Editing a nanobody against a TetR/AcrR family regulator

The target was a TetR/AcrR family transcriptional regulator from Bacillaceae, or possibly one domain of it: MEVQTSQNTADKIKAVSLSLFARKGFEGTSLAEIASRVGIKKPSLYAHFKNKEDIFLAVIDKVMADYIAYFETVANKLVNRQAEEKLFILLKENTDYLRDEELGLIWKRMMLFPHETLKEKLKEKFLASEEKMTGTILAILKELKEDGIIQENTEEVLDAYYCLMDGTFEQVFYYPEIEHKRRLQHSWQVFWKGIKR

The starting binder was a nanobody, numbered here sequentially along its chain: QVQLQESGGGLVQAGGSLRLSCAASGSISRGSIMGWYRQAPGKEREFVATITSSGLTDYADSVKGRFTISRDNAKNTVYLQMNSLKPEDTAVYYCAVKQFFTFTDPPSKTYWGQGTQVTVSS

The predicted pose of the binder on its target:
Amino acid sequence: MEVQTSQNTADKIKAVSLSLFARKGFEGTSLAEIASRVGIKKPSLYAHFKNKEDIFLAVIDKVMADYIAYFETVANKLVNRQAEEKLFILLKENTDYLRDEELGLIWKRMMLFPHETLKEKLKEKFLASEEKMTGTILAILKELKEDGIIQENTEEVLDAYYCLMDGTFEQVFYYPEIEHKRRLQHSWQVFWKGIKR
Amino acid sequence: QVQLQESGGGLVQAGGSLRLSCAASGSISRGSIMGWYRQAPGKEREFVATITSSGLTDYADSVKGRFTISRDNAKNTVYLQMNSLKPEDTAVYYCAVKQFFTFTDPPSKTYWGQGTQVTVSS
């Protein structure tokens, strides 16, 4: 009972903190504000987390775990699709997932504007998350190459595919959804023409 | 927290059609996967169809070509058009939303509706 209550409070702290970190950044968020929004006293935060950094990194861990779970769920639904379809669908689903306002903002802050004191820890978490996605994407690329559909080196294609994923994510912040979907389609068409045999 | 409201079930003759709808209330992430499952008496709940917010659909083999899932993101509503209904389609149909952007353990959480009865008479 107390373990469930403690876990529920920790989850509420993380949920409130995600919203604050996404909107105000790490520096702009205080422990007092987090406690107030959760409805607890500031000392009660320390029963769950060491400090603000600990809360932030726990939030990032959960955001990344949820993202990978979504990515893997979509990939599993694609097992019977053509391999070339898989790459496009993964690109589209990934971009759509990150279009959520608060989730998109925290990803943007983490990727482009990491707080100086958190920079190395965030890099470690990003690379660990990327490793899981890389295995799935490489398996698809190897299938395409073994089937003679692409001739390019799979490592080079992977690098370009990540660049495309990052670029389409950033465009979410600048273009209306309809225009962004059109740009994603055109970017994929050019990319695909560049790698297919 | 997500709450689901199904509608559209009923009694229909074999060969007929029904359209189910399910409105979700609360905050729905863009990564959510909405769908339909069904449970006949004495059997386990089985997958029928899912759809992502971007429109990626998935169907059970038993309903392919007869059922069509669709989704209105602005209304947070999922639909199931059921054509060429057979007596073996008789079941309670449950709306489901799998939402990934939550702070629960495991990484995602599935919310279920109360279900709506579909009965196909021969």

The site was mostly helical. At the start, the binder's CDR2 and Arg30 of CDR1 met a charged patch that included the target's Lys77, Glu93 and Asp96. CDR3 laid phenylalanines against the target's Ala15, Leu18, Tyr70 and their neighbours.

Nothing was tested at the bench, so all structures and outcomes here are computed. Each variant was built on, and compared with, the best design up to that point, called the reference.

1. D105Y, in CDR3, reduced predicted binding. The binder's Asp105 had only grazed the target's Gln7, and with tyrosine there the complex could not be modelled reliably. The loss of so faint a contact hardly explained the result.

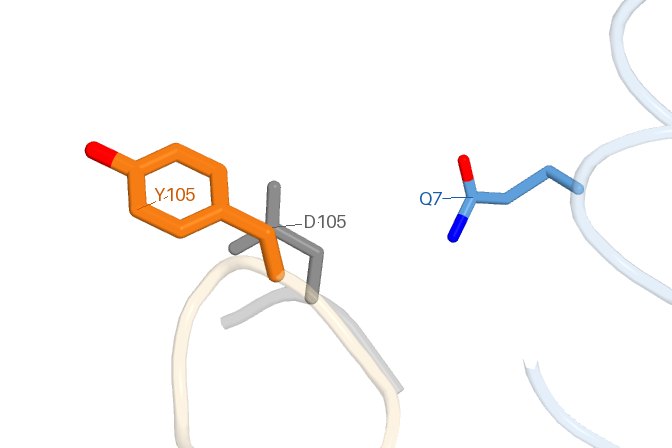
D105Y beside target Gln7, with the old side chain gray, the new one orange and target residues blue, as in every close-up. In every panel, a dashed line is a polar contact in that particular model; the discussion ignores those that don't recur across predictions.

2. S53R, in CDR2, improved predicted binding. Serine had hydrogen-bonded to the target's Asp96, whereas arginine packed against it and formed a salt bridge, probably a better match for this acidic patch. Elsewhere, binder Arg30 gained contact with target Asp100, and the backbone of binder Phe101 bonded to target Asp66. This variant became the reference.

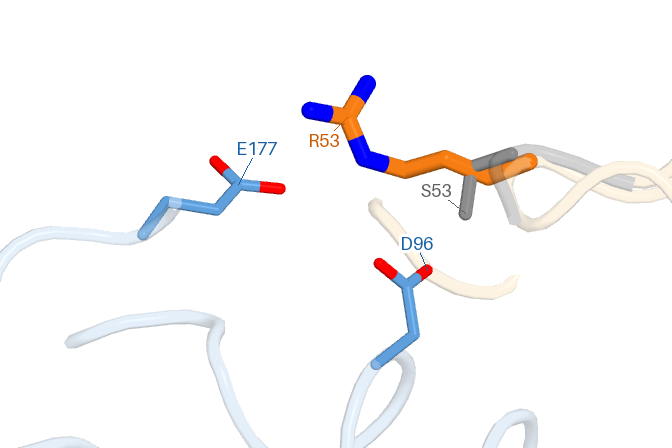
S53R with target Asp96 and Glu177.

3. With R30D in CDR1 and D58G in CDR2, the nanobody was predicted to bind much more weakly, and its placement became uncertain. Arg30 had formed salt bridges with the target's Asp96 and Glu177, and Asp58 with the target's Lys77. One edit put a negative charge at an acidic patch and the other removed a charged partner, so either could have been costly.

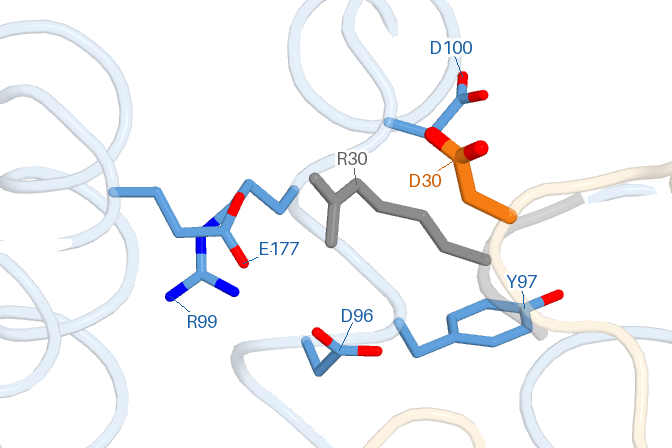
R30D laid onto the earlier pose, near target Asp96, Arg99, Asp100 and Glu177.

4. Three CDR3 edits, F101N, F103W and D105Y, left predicted binding essentially unchanged. Asn101 gave up phenylalanine's packing on the target's Leu18 and Val63 but hydrogen-bonded to target Tyr97. Trp103 kept the old ring's contacts and added target Asp11, while Tyr105 found no steady partner. Binder Arg53 also stopped packing on target Asp96. Gains and losses may have cancelled, and the reference stayed.

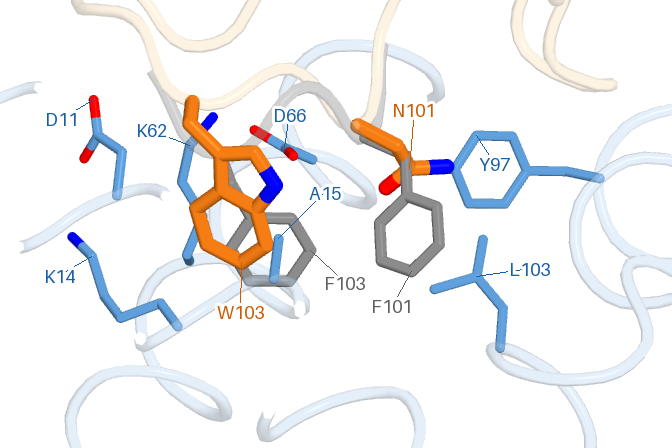
F103W and F101N among target Asp11, Lys14, Ala15, Lys62, Asp66 and Tyr97.

5. D105Q with P106W made a poorer predicted binder. Both original CDR3 residues had only brushed the target's Lys62, and the variant had no dependable pose. Replacing proline with a bulky tryptophan may have disturbed the loop's shape, though the contacts offered no explanation.

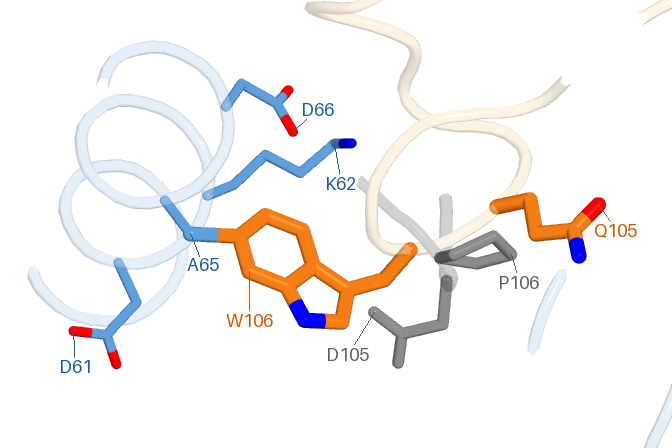
D105Q and P106W near target Asp61, Lys62, Ala65 and Asp66.

6. The pair G31M and S54R was inferior by the score and could not be placed with confidence. In CDR1, Gly31 had sat just within reach of the target's Tyr70 and Tyr97, where methionine might not fit. In CDR2, Ser54 had hydrogen-bonded to target Glu93 and packed on target Asp96. Arginine suited those acids in charge, but may have been too long for the position.

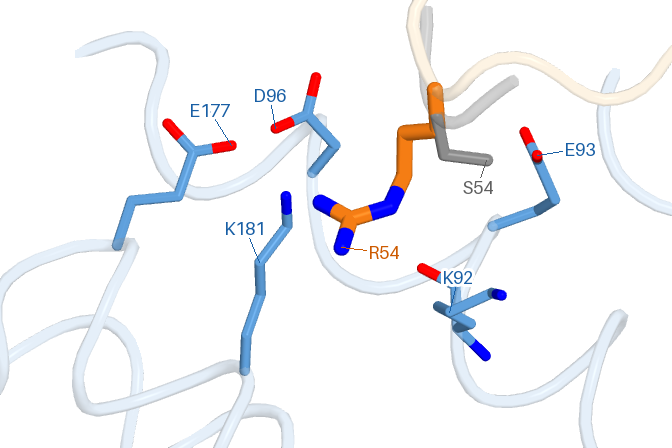
S54R near target Lys92, Glu93, Asp96 and Glu177.

7. After T57E, in CDR2, the nanobody was predicted to bind more tightly. Threonine and glutamate made the same backbone hydrogen bond to Arg81, in a target loop, so the contacts did not account for the gain. A negative charge near that arginine may have helped, although no salt bridge appeared. The edit was carried into the new reference.

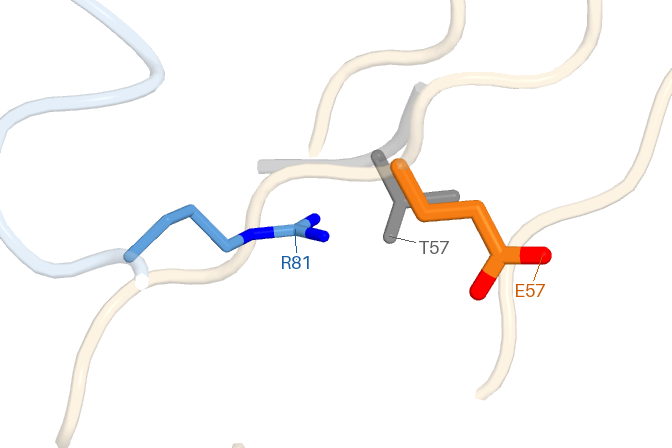
T57E beside target Arg81.

8. Combining R30D with F100Y sharply reduced predicted binding and left no trustworthy pose. Binder Arg30 had held the target's Asp96 through both a salt bridge and a hydrogen bond to its backbone. Phe100, in CDR3, had packed on target Ala69, Tyr70 and Thr73. A second large drop involving R30D cast suspicion on the charge reversal, though the added hydroxyl at position 100 could also have mattered.

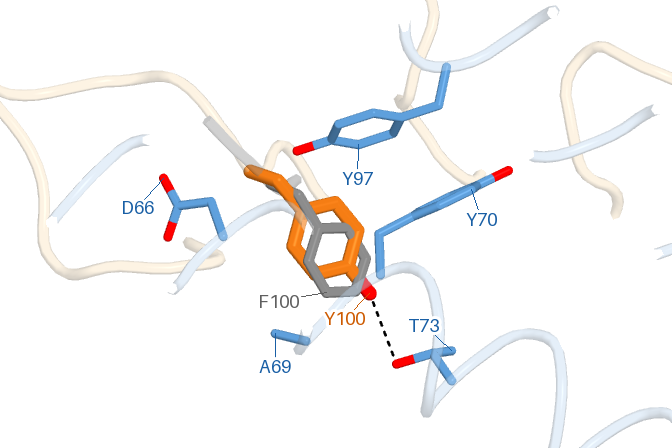
F100Y with target Asp66, Ala69, Tyr70, Thr73 and Tyr97.

9. E57T, T102F and T104S together gave a far poorer predicted binder, with no settled pose. The first edit undid the gain of variant 7. In CDR3, Thr102 had lightly touched the target's Lys62 and Asp66, and the backbone of Thr104 had bonded to that lysine. Serine could make the same bond in principle, so crowding by Phe102 or a shift in the loop may have added to the loss.

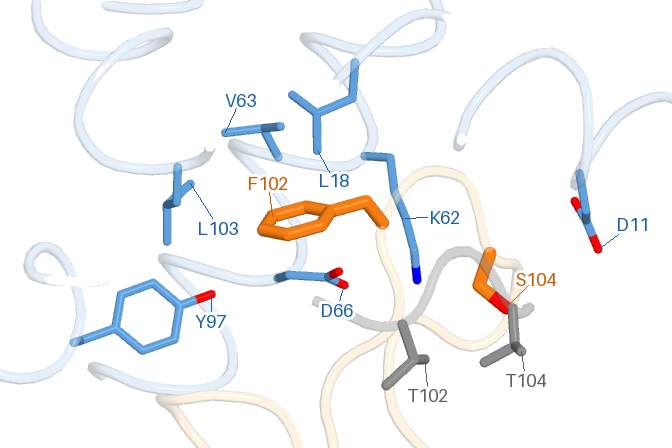
T102F and T104S laid onto the earlier pose, near target Asp11, Leu18, Lys62 and Asp66.

10. S32P in CDR1 with P107G in CDR3 was markedly inferior by the score. Pro32 packed on the target's Tyr70 and Tyr97, where serine had made no steady contact, while Gly107 lost proline's packing on target Asp66. Binder Arg30 lost its salt bridge and hydrogen bond to target Asp96, and binder Arg53 picked up both. The new contacts evidently did not compensate, perhaps because both edits altered backbone flexibility.

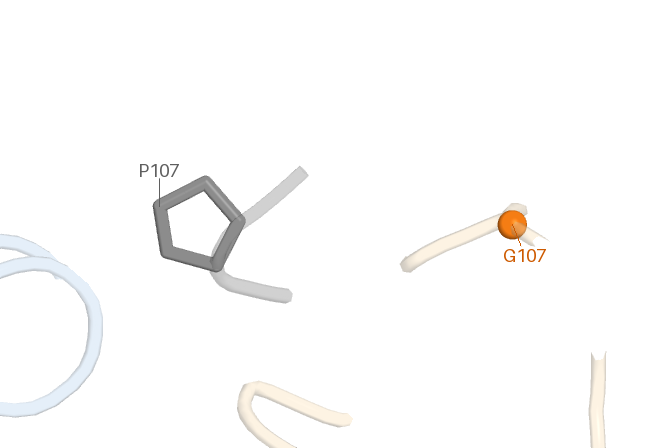
P107G with the old binder laid onto the new pose, and no target residue near enough to draw.

11. Predicted binding fell steeply with R30Y, I33G and F101M, and the pose became unreliable. Tyrosine could not replace Arg30's salt bridge to the target's Asp96. Glycine removed the side chain that Ile33, in CDR1, had laid against target Tyr70 and Lys77. Methionine replaced a ring that had packed on target Leu18 and Leu103. No single edit could be blamed.

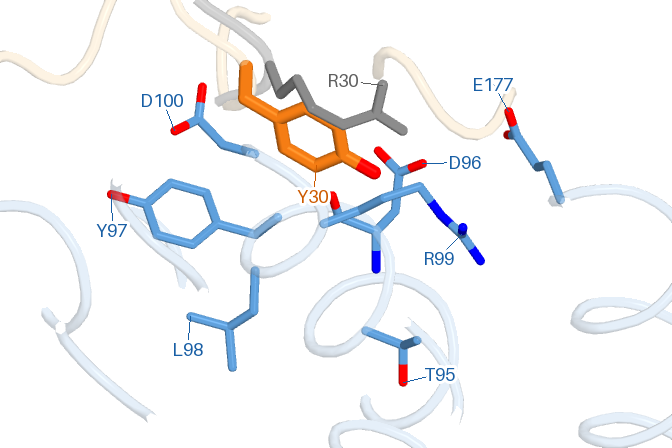
R30Y laid onto the earlier pose, near target Asp96, Tyr97, Arg99, Asp100 and Glu177.

12. G31L alone was predicted to bind far more weakly. Glycine had barely reached the target's Tyr70 and Tyr97, and leucine left no convincing pose. As with methionine in variant 6, the likely reading was that this position lacked room for a large side chain, or that CDR1 needed glycine's backbone freedom.

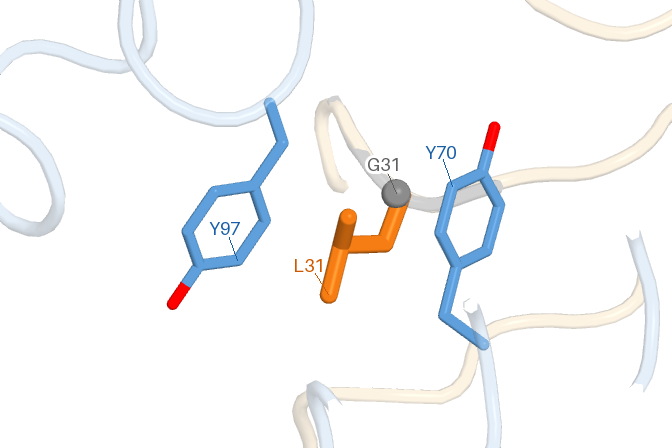
G31L beside target Tyr70 and Tyr97.

13. T52Y with F101Y greatly reduced predicted binding, and the binder's position was no longer clear. Thr52, in CDR2, had packed on and hydrogen-bonded to the target's Glu93, a close fit that a large ring would struggle to copy. Phe101 had rested on target Leu18 and Leu103, where tyrosine would need extra space. Either change may have crowded the interface.

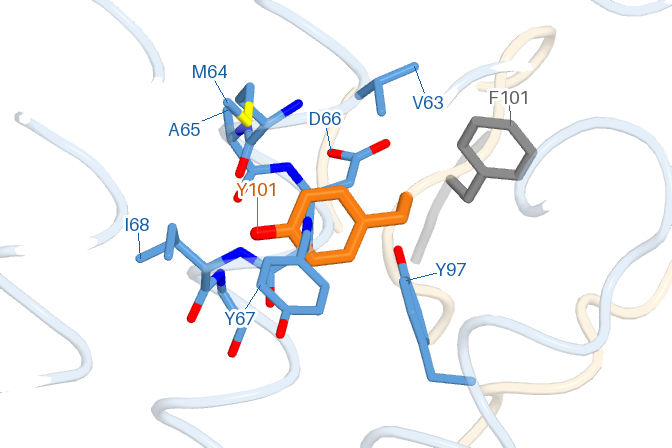
F101Y laid onto the earlier pose, near target Val63, Asp66, Tyr67 and Tyr97.

14. The variant carrying I33Y and T50N was a much poorer predicted binder, again without a secure pose. Binder Ile33 had packed on the target's Tyr70 and Lys77, and Thr50, in CDR2, had hydrogen-bonded to the same lysine. Changing both probably upset the fit around that side chain.

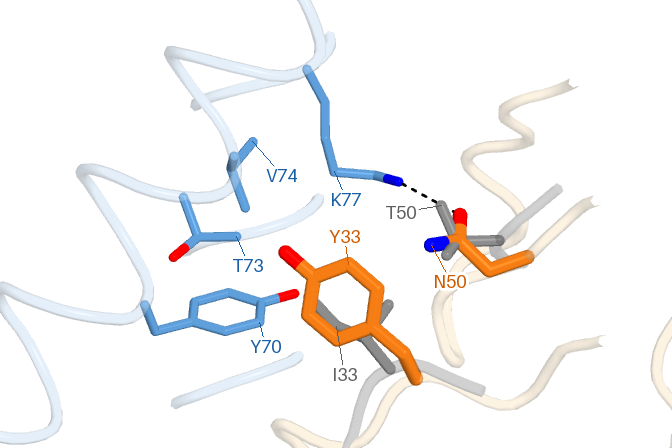
I33Y and T50N with target Tyr70, Thr73, Val74 and Lys77.

15. F101N, T102N and F103W, all in CDR3, improved predicted binding. Asn101 traded packing on the target's Leu18 and Leu103 for a backbone hydrogen bond to target Asp66. Asn102 made a backbone bond to target Lys62, which threonine had only skimmed. Trp103 kept the contacts with target Lys14, Ala15, Leu18 and Lys62 and added Val59, plausibly filling that surface better. Variant 4 shared two of these edits but differed at positions 57, 102 and 105, so the credit went to the trio, which entered the reference.

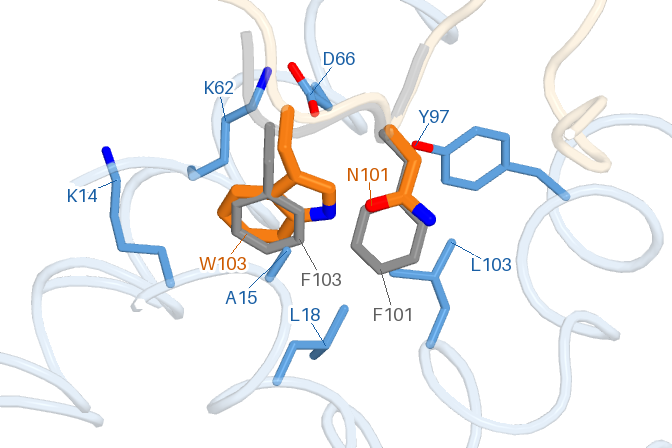
F103W and F101N among target Lys14, Ala15, Leu18, Lys62, Asp66 and Tyr97.

16. Q99L with D105Y, both in CDR3, was superior by the score. Neither glutamine nor leucine at position 99 touched the target steadily. Tyr105 packed on the target's Lys12, where aspartate had no steady partner, and binder Pro107 gained target Asp11, although binder Asn101 lost its bond to target Asp66. Since D105Y alone had reduced predicted binding in variant 1, any benefit from it probably depended on the surrounding loop. Both edits were kept.

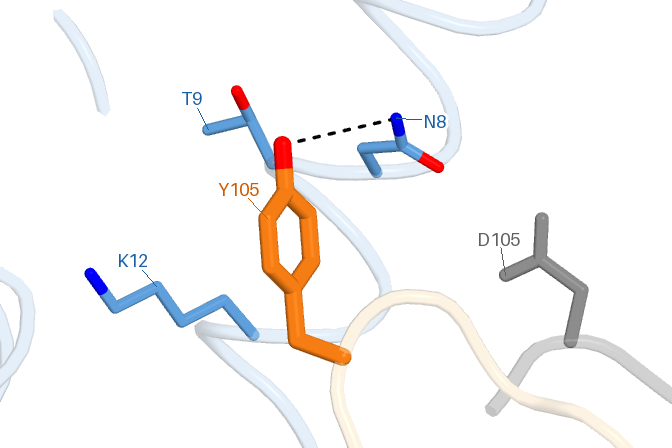
D105Y with the old binder laid onto the new pose, near target Asn8, Thr9 and Lys12.

17. With K98R and K109D in CDR3, the nanobody was predicted to bind more tightly. Lysine and arginine at position 98 each only grazed the target's Thr73, and neither residue at 109 made steady contact. The contacts left the gain unexplained, though loop shape or overall charge may have contributed. This variant became the reference.

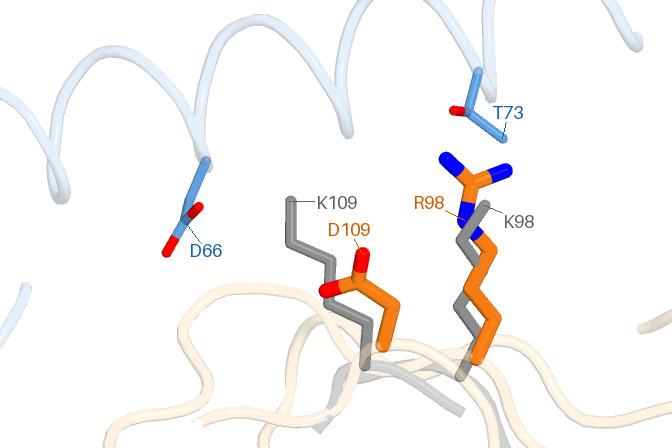
K98R and K109D, with target Asp66 and Thr73.

Variant 17 was the best design overall, a far better predicted binder than the start, with a confidently modelled interface. It carried S53R, T57E, K98R, Q99L, F101N, T102N, F103W, D105Y and K109D.

Its sequence was: QVQLQESGGGLVQAGGSLRLSCAASGSISRGSIMGWYRQAPGKEREFVATITRSGLEDYADSVKGRFTISRDNAKNTVYLQMNSLKPEDTAVYYCAVRLFNNWTYPPSDTYWGQGTQVTVSS

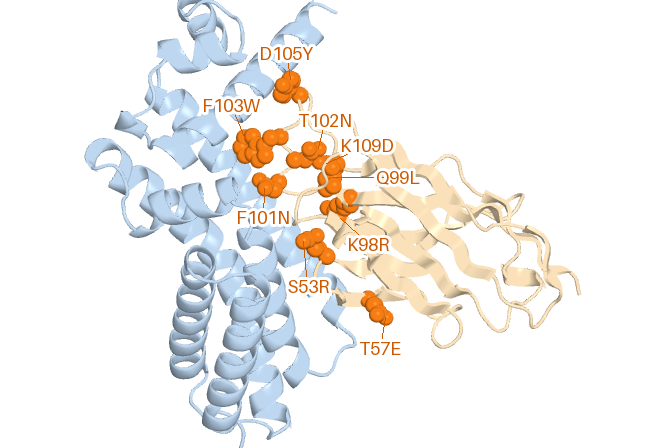
The final complex, with the target pale blue, the binder pale orange and side chains that differ from the start as orange spheres.

For this target, the predictions favored arginines at binder positions 30 and 53, facing the acidic patch around target Asp96. They favored keeping the binder's small polar Thr52 and Ser54 at target Glu93, and its Ile33, Thr50 and Asp58 around target Lys77. Binder Leu56 supplied hydrophobic packing on target Leu78 and Ile89, and glutamate was preferred to threonine at position 57, near target Arg81.

In CDR3, the favored arrangement set aromatic rings against the target's helices: Phe100 on target Ala69, Tyr70, Thr73 and Tyr97, Trp103 around target Ala15, Leu18 and Val59, and Tyr105 along target Asn8 to Ala15. Asparagines fitted at binder positions 101 and 102. These CDR3 gains came in combinations and may not transfer singly.

The clearest thing to avoid was a large side chain at binder position 31. The predictions also disfavored variants that removed Arg30, enlarged Thr52 or Ser54, disturbed the residues around target Lys77, or replaced the CDR3 prolines, although those edits were only ever tried alongside others.